The target is a phage head closure protein from Hyphomicrobiales.

Target sequence: MTVFFIDPGRFRAPLALDVADLEPDGAGGLTGGWTETASFYGRVEPVAAGPRFAGDQFLEDTTHRITIRHRADVKAGMRLRKAGRHFAILSVHDPDESGRYLVCLAREEQL

Starting nanobody, numbered sequentially along the chain: DVQLQASGGGSVQAGGSLRLSCVASQNISDSMVLGWYRQVPGSQRERVALIYSEYTNYAGSVEGRFTISRDNAKNSIYLQMNNLKPEDSAVYYCRAIERLSYWGQGTQVTVSS

A model of the two together, with the target as the first chain:
Amino acid sequence: MTVFFIDPGRFRAPLALDVADLEPDGAGGLTGGWTETASFYGRVEPVAAGPRFAGDQFLEDTTHRITIRHRADVKAGMRLRKAGRHFAILSVHDPDESGRYLVCLAREEQL
Amino acid sequence: DVQLQASGGGSVQAGGSLRLSCVASQNISDSMVLGWYRQVPGSQRERVALIYSEYTNYAGSVEGRFTISRDNAKNSIYLQMNNLKPEDSAVYYCRAIERLSYWGQGTQVTVSS
């Protein structure tokens, strides 16, 4: 039996937390951008992406699970960045309801 | 559209203090990223301070000297600038982000030695 154990000593990846910002592009549209709001350490784990039930598209898109200490500012729609790698946050949950950790299900995106 | 009106700039001797204010045309909330940026001619705007939820973020060059704060009831964002240095001279812009990014017009800060 494998029980998912959170070991904060494995939170060694330096991560930046980005929020989306949109600005006029000068042509009547908007261009996407990102603003870093925080940095912290976490554990970045690849996970297999695959089909799920049809109503659960964020699980189909998940490429990584990113575990961090609990904080109030991390939400779906933000991005985590590790060096040149970008991870769109699809969902965020407290894995054991203890208020100690957050698990982010994320999709790594090409630049 | 959120319109932002910055004020409080001016001239001050090195070591002095200024307090910048920025008033938003709409209610601000804890879901917004609010901040101050600065720009000298010929350079890109640089982040000075951000506030989002209960968290603040400062450029290393201003940490310990500047304090960002917000007053949601007054739709206002503040930057308290202490121990000012000539290299802090710039046009300061306030910014609000809630999916869309909004900028105030700048307010000039000039610090003389």

Every structure and outcome here is a computed prediction, and none has been tested at the bench.

The first mutant changes the nanobody's serine 53 to tyrosine, in CDR2, and is predicted to diminish binding. Ser53 only grazes target Ala72, and with the much larger ring there is no reliable model of the complex to explain the loss. The starting design stays.

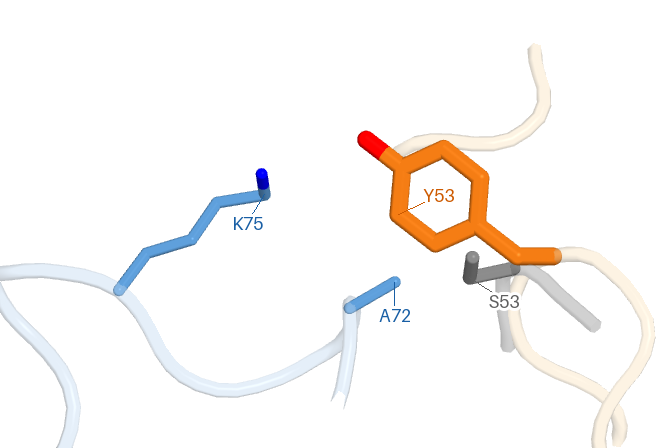
Serine 53 to tyrosine, overlaid on the earlier pose near target Ala72 and Lys75, with the old side chain gray, the new one orange and target residues blue. These views use one predicted model apiece and draw its polar contacts as dashes; the text follows the consensus of the predictions, so the two can differ.

Swapping tyrosine 55 to asparagine in CDR2, together with arginine 95 to lysine and arginine 99 to glycine in CDR3, is predicted to boost binding. Tyr55 lies against target Arg71, Ala72 and Asp73 and hydrogen bonds to the Ala72 backbone, whereas the smaller Asn55 bonds to Asp73. Lys95 keeps the salt bridge to target Asp21 but gives up the one to Glu23. Gly99 retains the backbone hydrogen bond with target Leu22, which needs no side chain. No single swap can take the credit, and all three go into the best design so far.

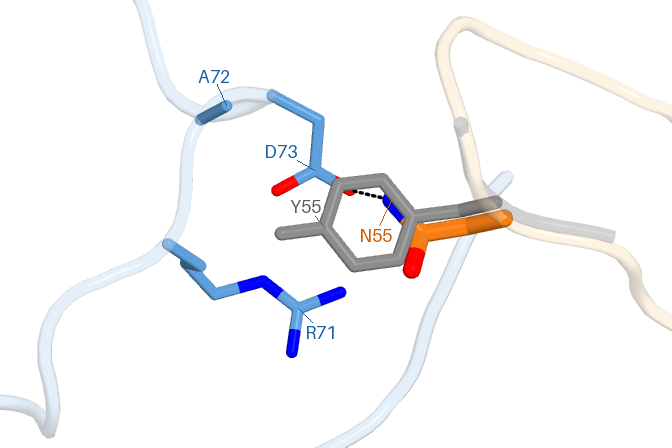
Tyrosine 55 to asparagine, beside target Arg71, Ala72 and Asp73.

Changing asparagine 57 to leucine in CDR2 and serine 101 to glycine in CDR3 is predicted to be very harmful. Asn57 hardly reaches the target, but Ser101 hydrogen bonds to target Asp21 and the Leu22 backbone. The mutant cannot be placed with confidence and is dropped. Another glycine so near Gly99 may leave CDR3 too flexible.

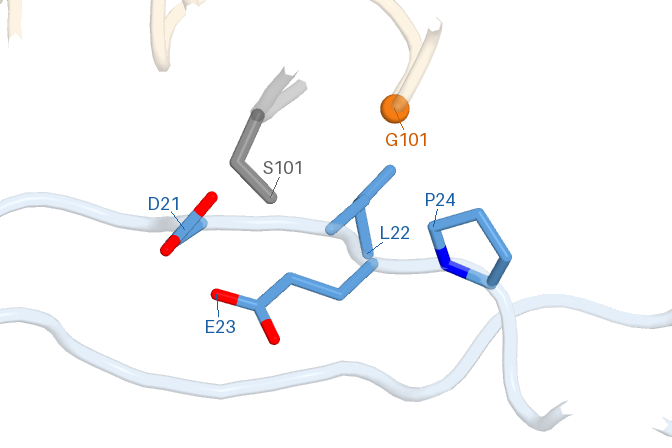
Serine 101 to glycine, with target Asp21 through Pro24.

Serine 53 to tyrosine, now paired with serine 101 to alanine, is predicted to be helpful. Where Ser53 only brushes target Asp73, Tyr53 rests against both Ala72 and Asp73. Ala101 loses the hydroxyl's hydrogen bonds but still pairs its backbone with target Leu22. Nearby, the binder's Ile97 trades target Thr35 for Val19, and Gly99 loses its backbone bond. Both swaps are kept. Since Tyr53 was unfavorable in the starting design, either its effect depends on its surroundings or the alanine outweighs it.

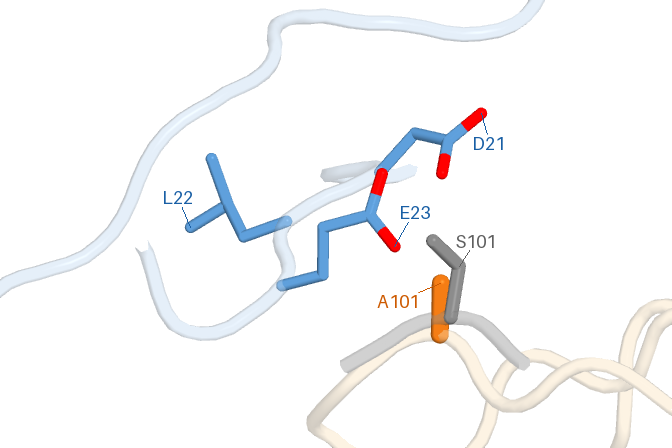
Serine 101 to alanine, with target Asp21, Leu22 and Glu23.

Taking tyrosine 52 to asparagine and tyrosine 53 to asparagine, both in CDR2, is predicted to diminish binding. Tyr52 covers target Thr37, Asp73 and Met78 and hydrogen bonds to the Asp73 backbone. Asn52 holds only the Asp73 contacts, and Asn53 scarcely reaches target Ala72. Neighboring binder residues pick up some packing, apparently too little to replace the rings, so both tyrosines stay.

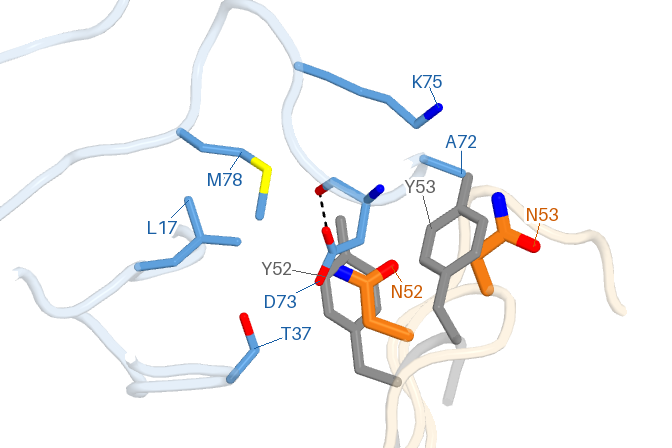
Tyrosines 52 and 53 to asparagine, near target Thr37, Ala72, Asp73 and Met78.

In CDR3, lysine 95 to arginine with leucine 100 to isoleucine is predicted to be harmful. Arg95 bridges to target Glu23 as well as Asp21. However, Leu100 touches target Leu22, Pro24 and Leu30, while Ile100, branched closer to the backbone, reaches only Leu30. The binder's Ile97 also loses target Val19. The lost hydrophobic packing may outweigh the added salt bridge, and neither swap is kept.

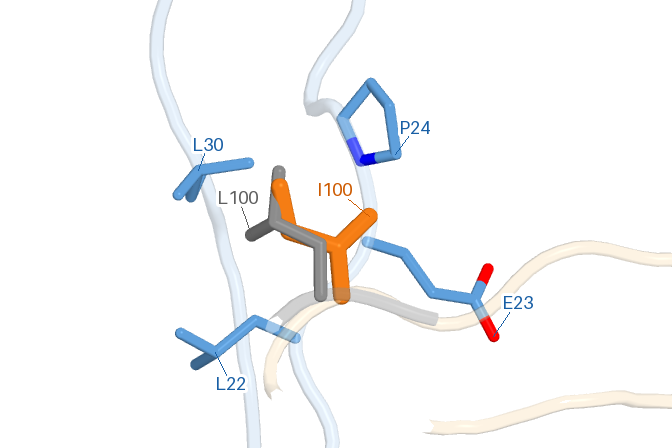
Leucine 100 to isoleucine, among target Leu22, Glu23, Pro24 and Leu30.

A mutant combining valine 33 to tyrosine in CDR1, asparagine 55 to histidine in CDR2 and isoleucine 97 to lysine in CDR3 is predicted to diminish binding sharply. In the best design so far, Val33 and Ile97 both lean on target Val19, and Asn55 hydrogen bonds to target Arg71 and Asp73. No dependable complex emerges for the mutant, which is discarded. Bulk and charge around that small nonpolar contact are plausible causes, as is disturbing the hydrogen bonds.

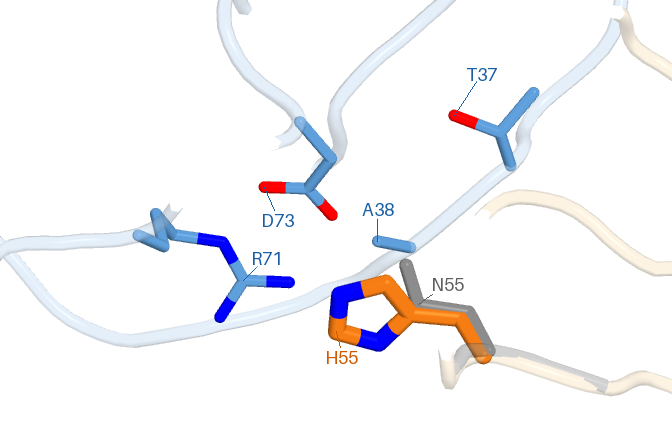
Asparagine 55 to histidine, overlaid on the earlier pose beside target Thr37, Ala38, Arg71 and Asp73.

Swapping tyrosine 52 to arginine is predicted to be harmless, with no real gain. Arg52 preserves the packing on target Thr37, Asp73 and Met78 and the bond to the Asp73 backbone. It also reaches target Val19, which the binder's Ile97 releases. A long side chain with a hydrogen bond donor at its tip seems able to do the tyrosine's job. Tyr52 remains.

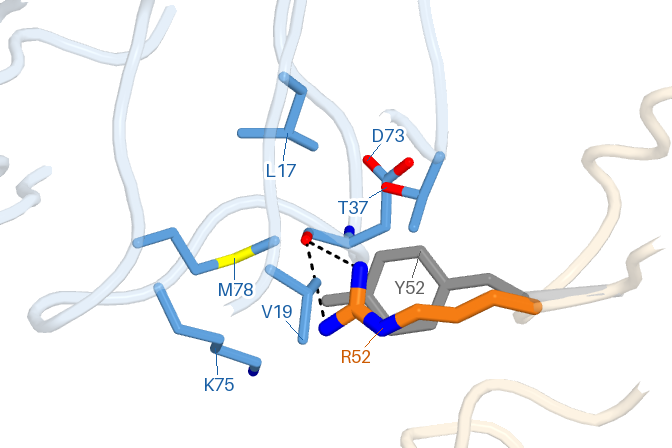
Tyrosine 52 to arginine, with target Val19, Thr37, Asp73 and Met78.

At the same position, tyrosine 52 to tryptophan is predicted to be very harmful. Trp52 touches target Leu17, Thr37 and Asp73 but loses Met78 and the backbone hydrogen bond. Its neighbors suffer too, as Tyr53 leaves target Ala72 and Asn55 loses target Arg71. The wider ring probably pushes CDR2 out of position, and the swap is rejected.

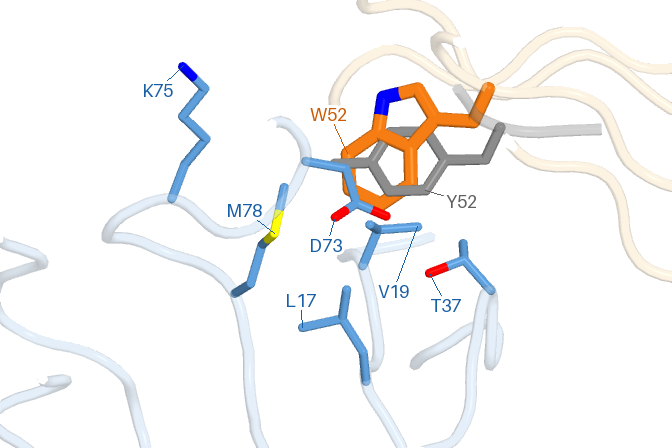
Tyrosine 52 to tryptophan, with target Leu17, Thr37, Asp73 and Met78.

Changing leucine 100 to phenylalanine is predicted to diminish binding. The ring keeps target Pro24 and Leu30 but meets Glu23 instead of Leu22, and the binder's Ile97 again loses target Val19. As with isoleucine here, the contact with target Leu22 disappears, suggesting that leucine's shape suits this hydrophobic patch. Leu100 stays.

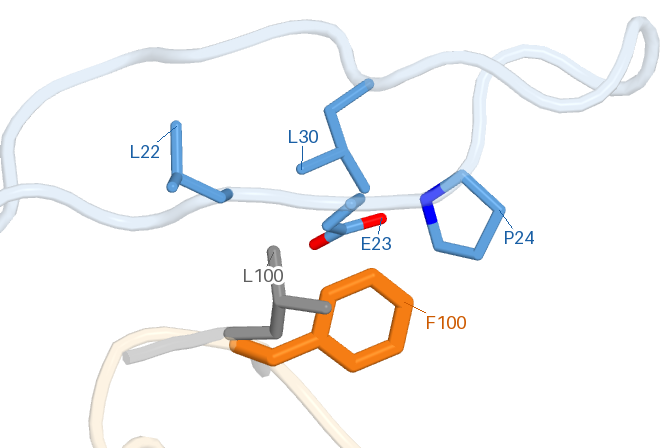
Leucine 100 to phenylalanine, among target Leu22, Glu23, Pro24 and Leu30.

The swap of isoleucine 97 to leucine is predicted to be harmful. Ile97 contacts target Val19 and Asp21, while Leu97 manages only Asp21. The two are the same size, so the position of the branch probably matters against this target strand. Isoleucine is retained.

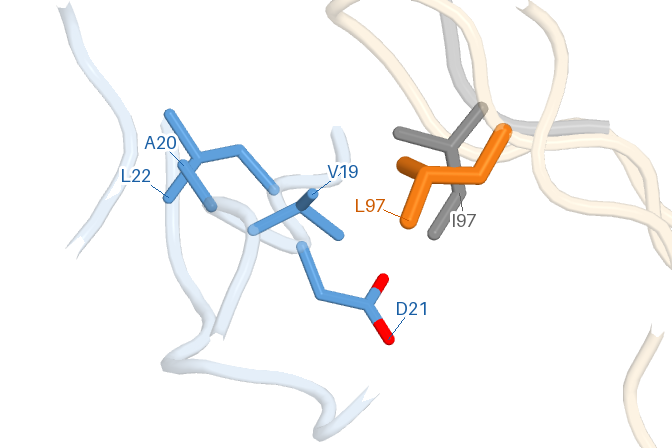
Isoleucine 97 to leucine, along target Val19 through Leu22.

On its own, asparagine 57 to leucine is predicted to boost binding. Asn57 at this stage hydrogen bonds to the backbone of target Thr37, and Leu57 replaces that with packing on the same residue. Threonine offers a methyl group, and covering it may be worth more than a polar bond that competes with water. This becomes the best design so far. It also points to Gly101 as the likelier problem in the earlier pairing, although the background differs.

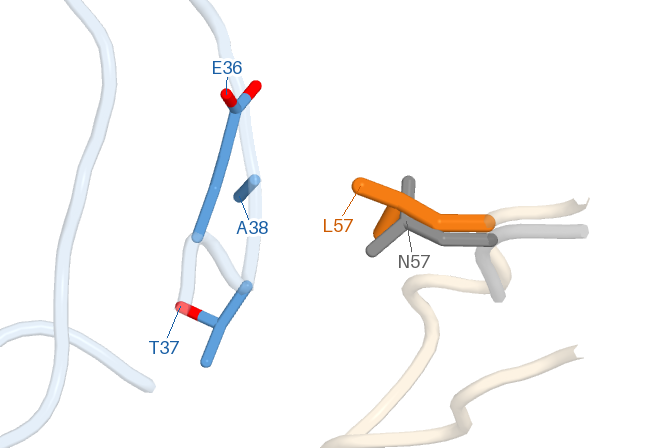
Asparagine 57 to leucine, beside target Glu36, Thr37 and Ala38.

Tyrosine 52 to valine plus isoleucine 97 to valine is predicted to diminish binding greatly. Val52 reaches only target Thr37, giving up Asp73, Met78 and the hydrogen bond. Ile97 by now touches just target Asp21, and Val97 does likewise. That makes the shortening at position 52 the more likely cause, though it is not tested alone. Both swaps are dropped.

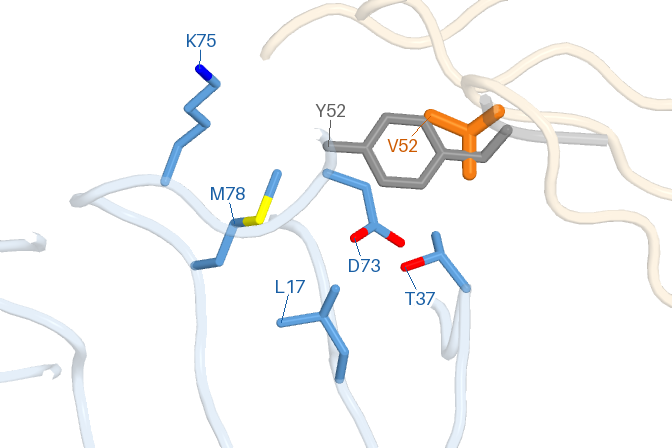
Tyrosine 52 to valine, with target Thr37, Asp73 and Met78.

In CDR1, serine 31 to glutamate is predicted to leave binding about the same. Ser31 has no steady partner, and Glu31 only skims target Lys75. Opposite charges that meet so loosely probably remain mostly solvated and add little, and the serine stays.

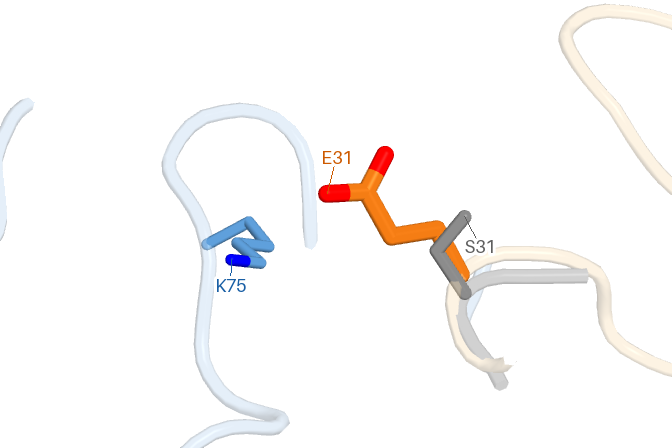
Serine 31 to glutamate, near target Lys75.

Combining serine 31 to glutamate with tyrosine 52 to arginine is predicted to be harmless but no improvement. Each behaves as it does alone: Glu31 brushes target Lys75, and Arg52 reproduces the tyrosine's contacts while adding target Val19. The best design so far is unchanged.

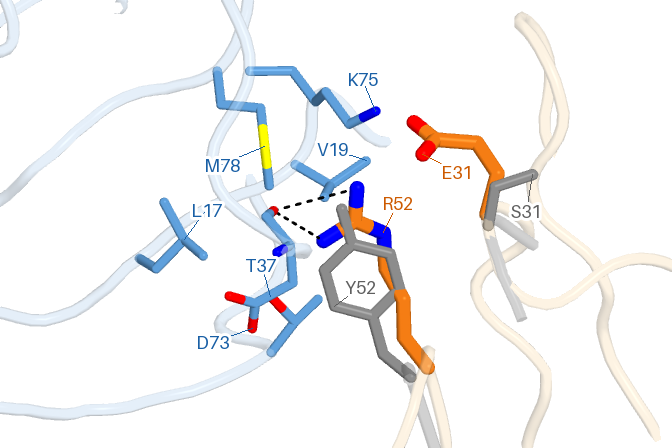
Tyrosine 52 to arginine and serine 31 to glutamate, with target Val19, Thr37, Asp73, Lys75 and Met78.

Changing leucine 50 to glycine in CDR2 is predicted to be very harmful. Leu50 sits against target Thr37, and without it no convincing bound arrangement is found. Glycine removes the side chain and frees the backbone, so it could both leave a gap and unsettle CDR2. The leucine is kept.

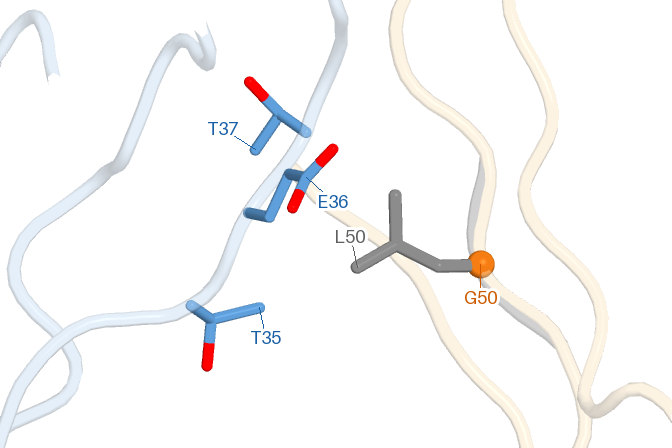
Leucine 50 to glycine, overlaid on the earlier pose beside target Thr35, Glu36 and Thr37.

Together, valine 33 to tyrosine, tyrosine 52 to phenylalanine and tyrosine 53 to asparagine are predicted to diminish binding severely. With no trustworthy complex, the cause is uncertain. Phe52 lacks the hydroxyl that presumably bonds to target Asp73, Asn53 has no ring to lay on target Ala72, and Tyr33 may crowd target Val19 and Thr37 where valine fits. None is carried forward.

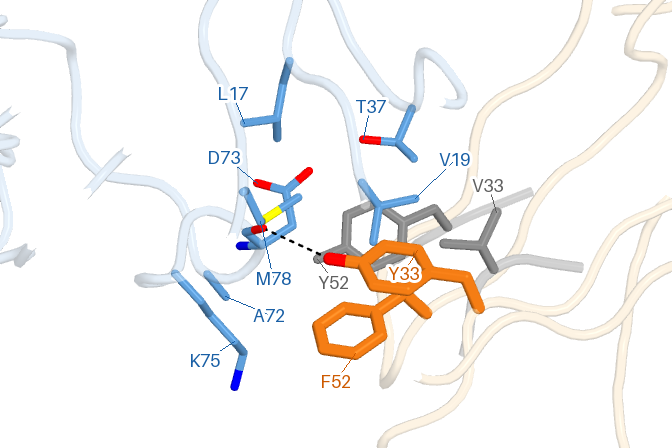
Tyrosine 52 to phenylalanine and valine 33 to tyrosine, near target Val19, Thr37, Asp73 and Met78.

Tyrosine 52 to leucine with isoleucine 97 to histidine is predicted to be very harmful. Leucine's side chain cannot hydrogen bond to target Asp73, and histidine puts a polar ring where isoleucine rests on target Asp21. Either could be responsible, since the mutant's placement is too uncertain to read contacts from. It is set aside.

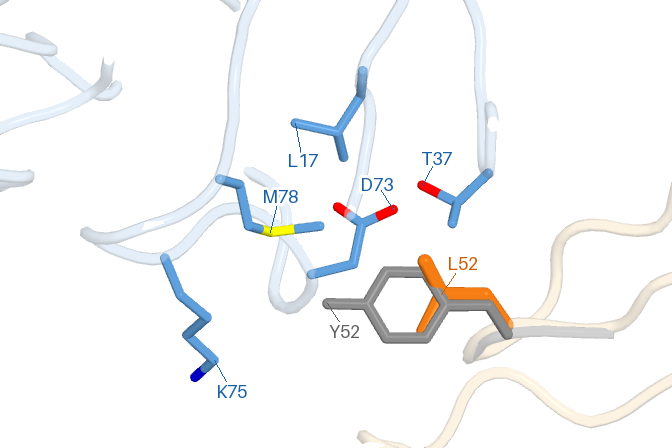
Tyrosine 52 to leucine, overlaid on the earlier pose near target Thr37, Asp73 and Met78.

The best design overall carries Tyr53, Asn55, Leu57, Lys95, Gly99 and Ala101. It is predicted to bind far better than the starting nanobody, with a confidently modelled interface.

Final sequence: DVQLQASGGGSVQAGGSLRLSCVASQNISDSMVLGWYRQVPGSQRERVALIYYENTLYAGSVEGRFTISRDNAKNSIYLQMNNLKPEDSAVYYCKAIEGLAYWGQGTQVTVSS

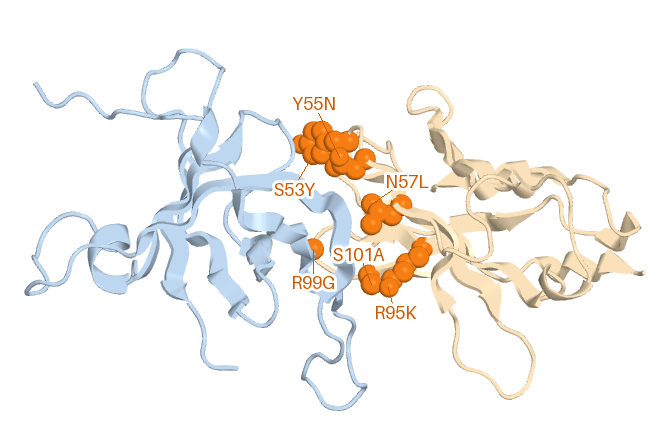
The whole final complex, with the target pale blue, the binder pale orange and side chains that differ from the start as orange spheres.

For this target, the predictions favor aliphatic side chains around its Thr37, supplied by the binder's Val33, Leu50 and Leu57. Binder position 52 does best with a side chain that both reaches target Met78 and hydrogen bonds to the Asp73 backbone, as tyrosine and arginine do. Beside it, Tyr53 packs against the target loop from Arg71 to Asp73 and Asn55 hydrogen bonds to it, though each was adopted alongside other swaps.

In CDR3, the favored pattern is a positive charge at 95 facing target Asp21, isoleucine at 97, leucine at 100 against target Leu22 and Leu30, and a small residue such as alanine at 101, pairing its backbone with target Leu22.

The predictions argue against glycine at binder position 50, tryptophan at 52, leucine at 97 and phenylalanine at 100. Short side chains at 52, tyrosine at 33, lysine or histidine at 97 and glycine at 101 also look risky, although that evidence comes only from combined swaps.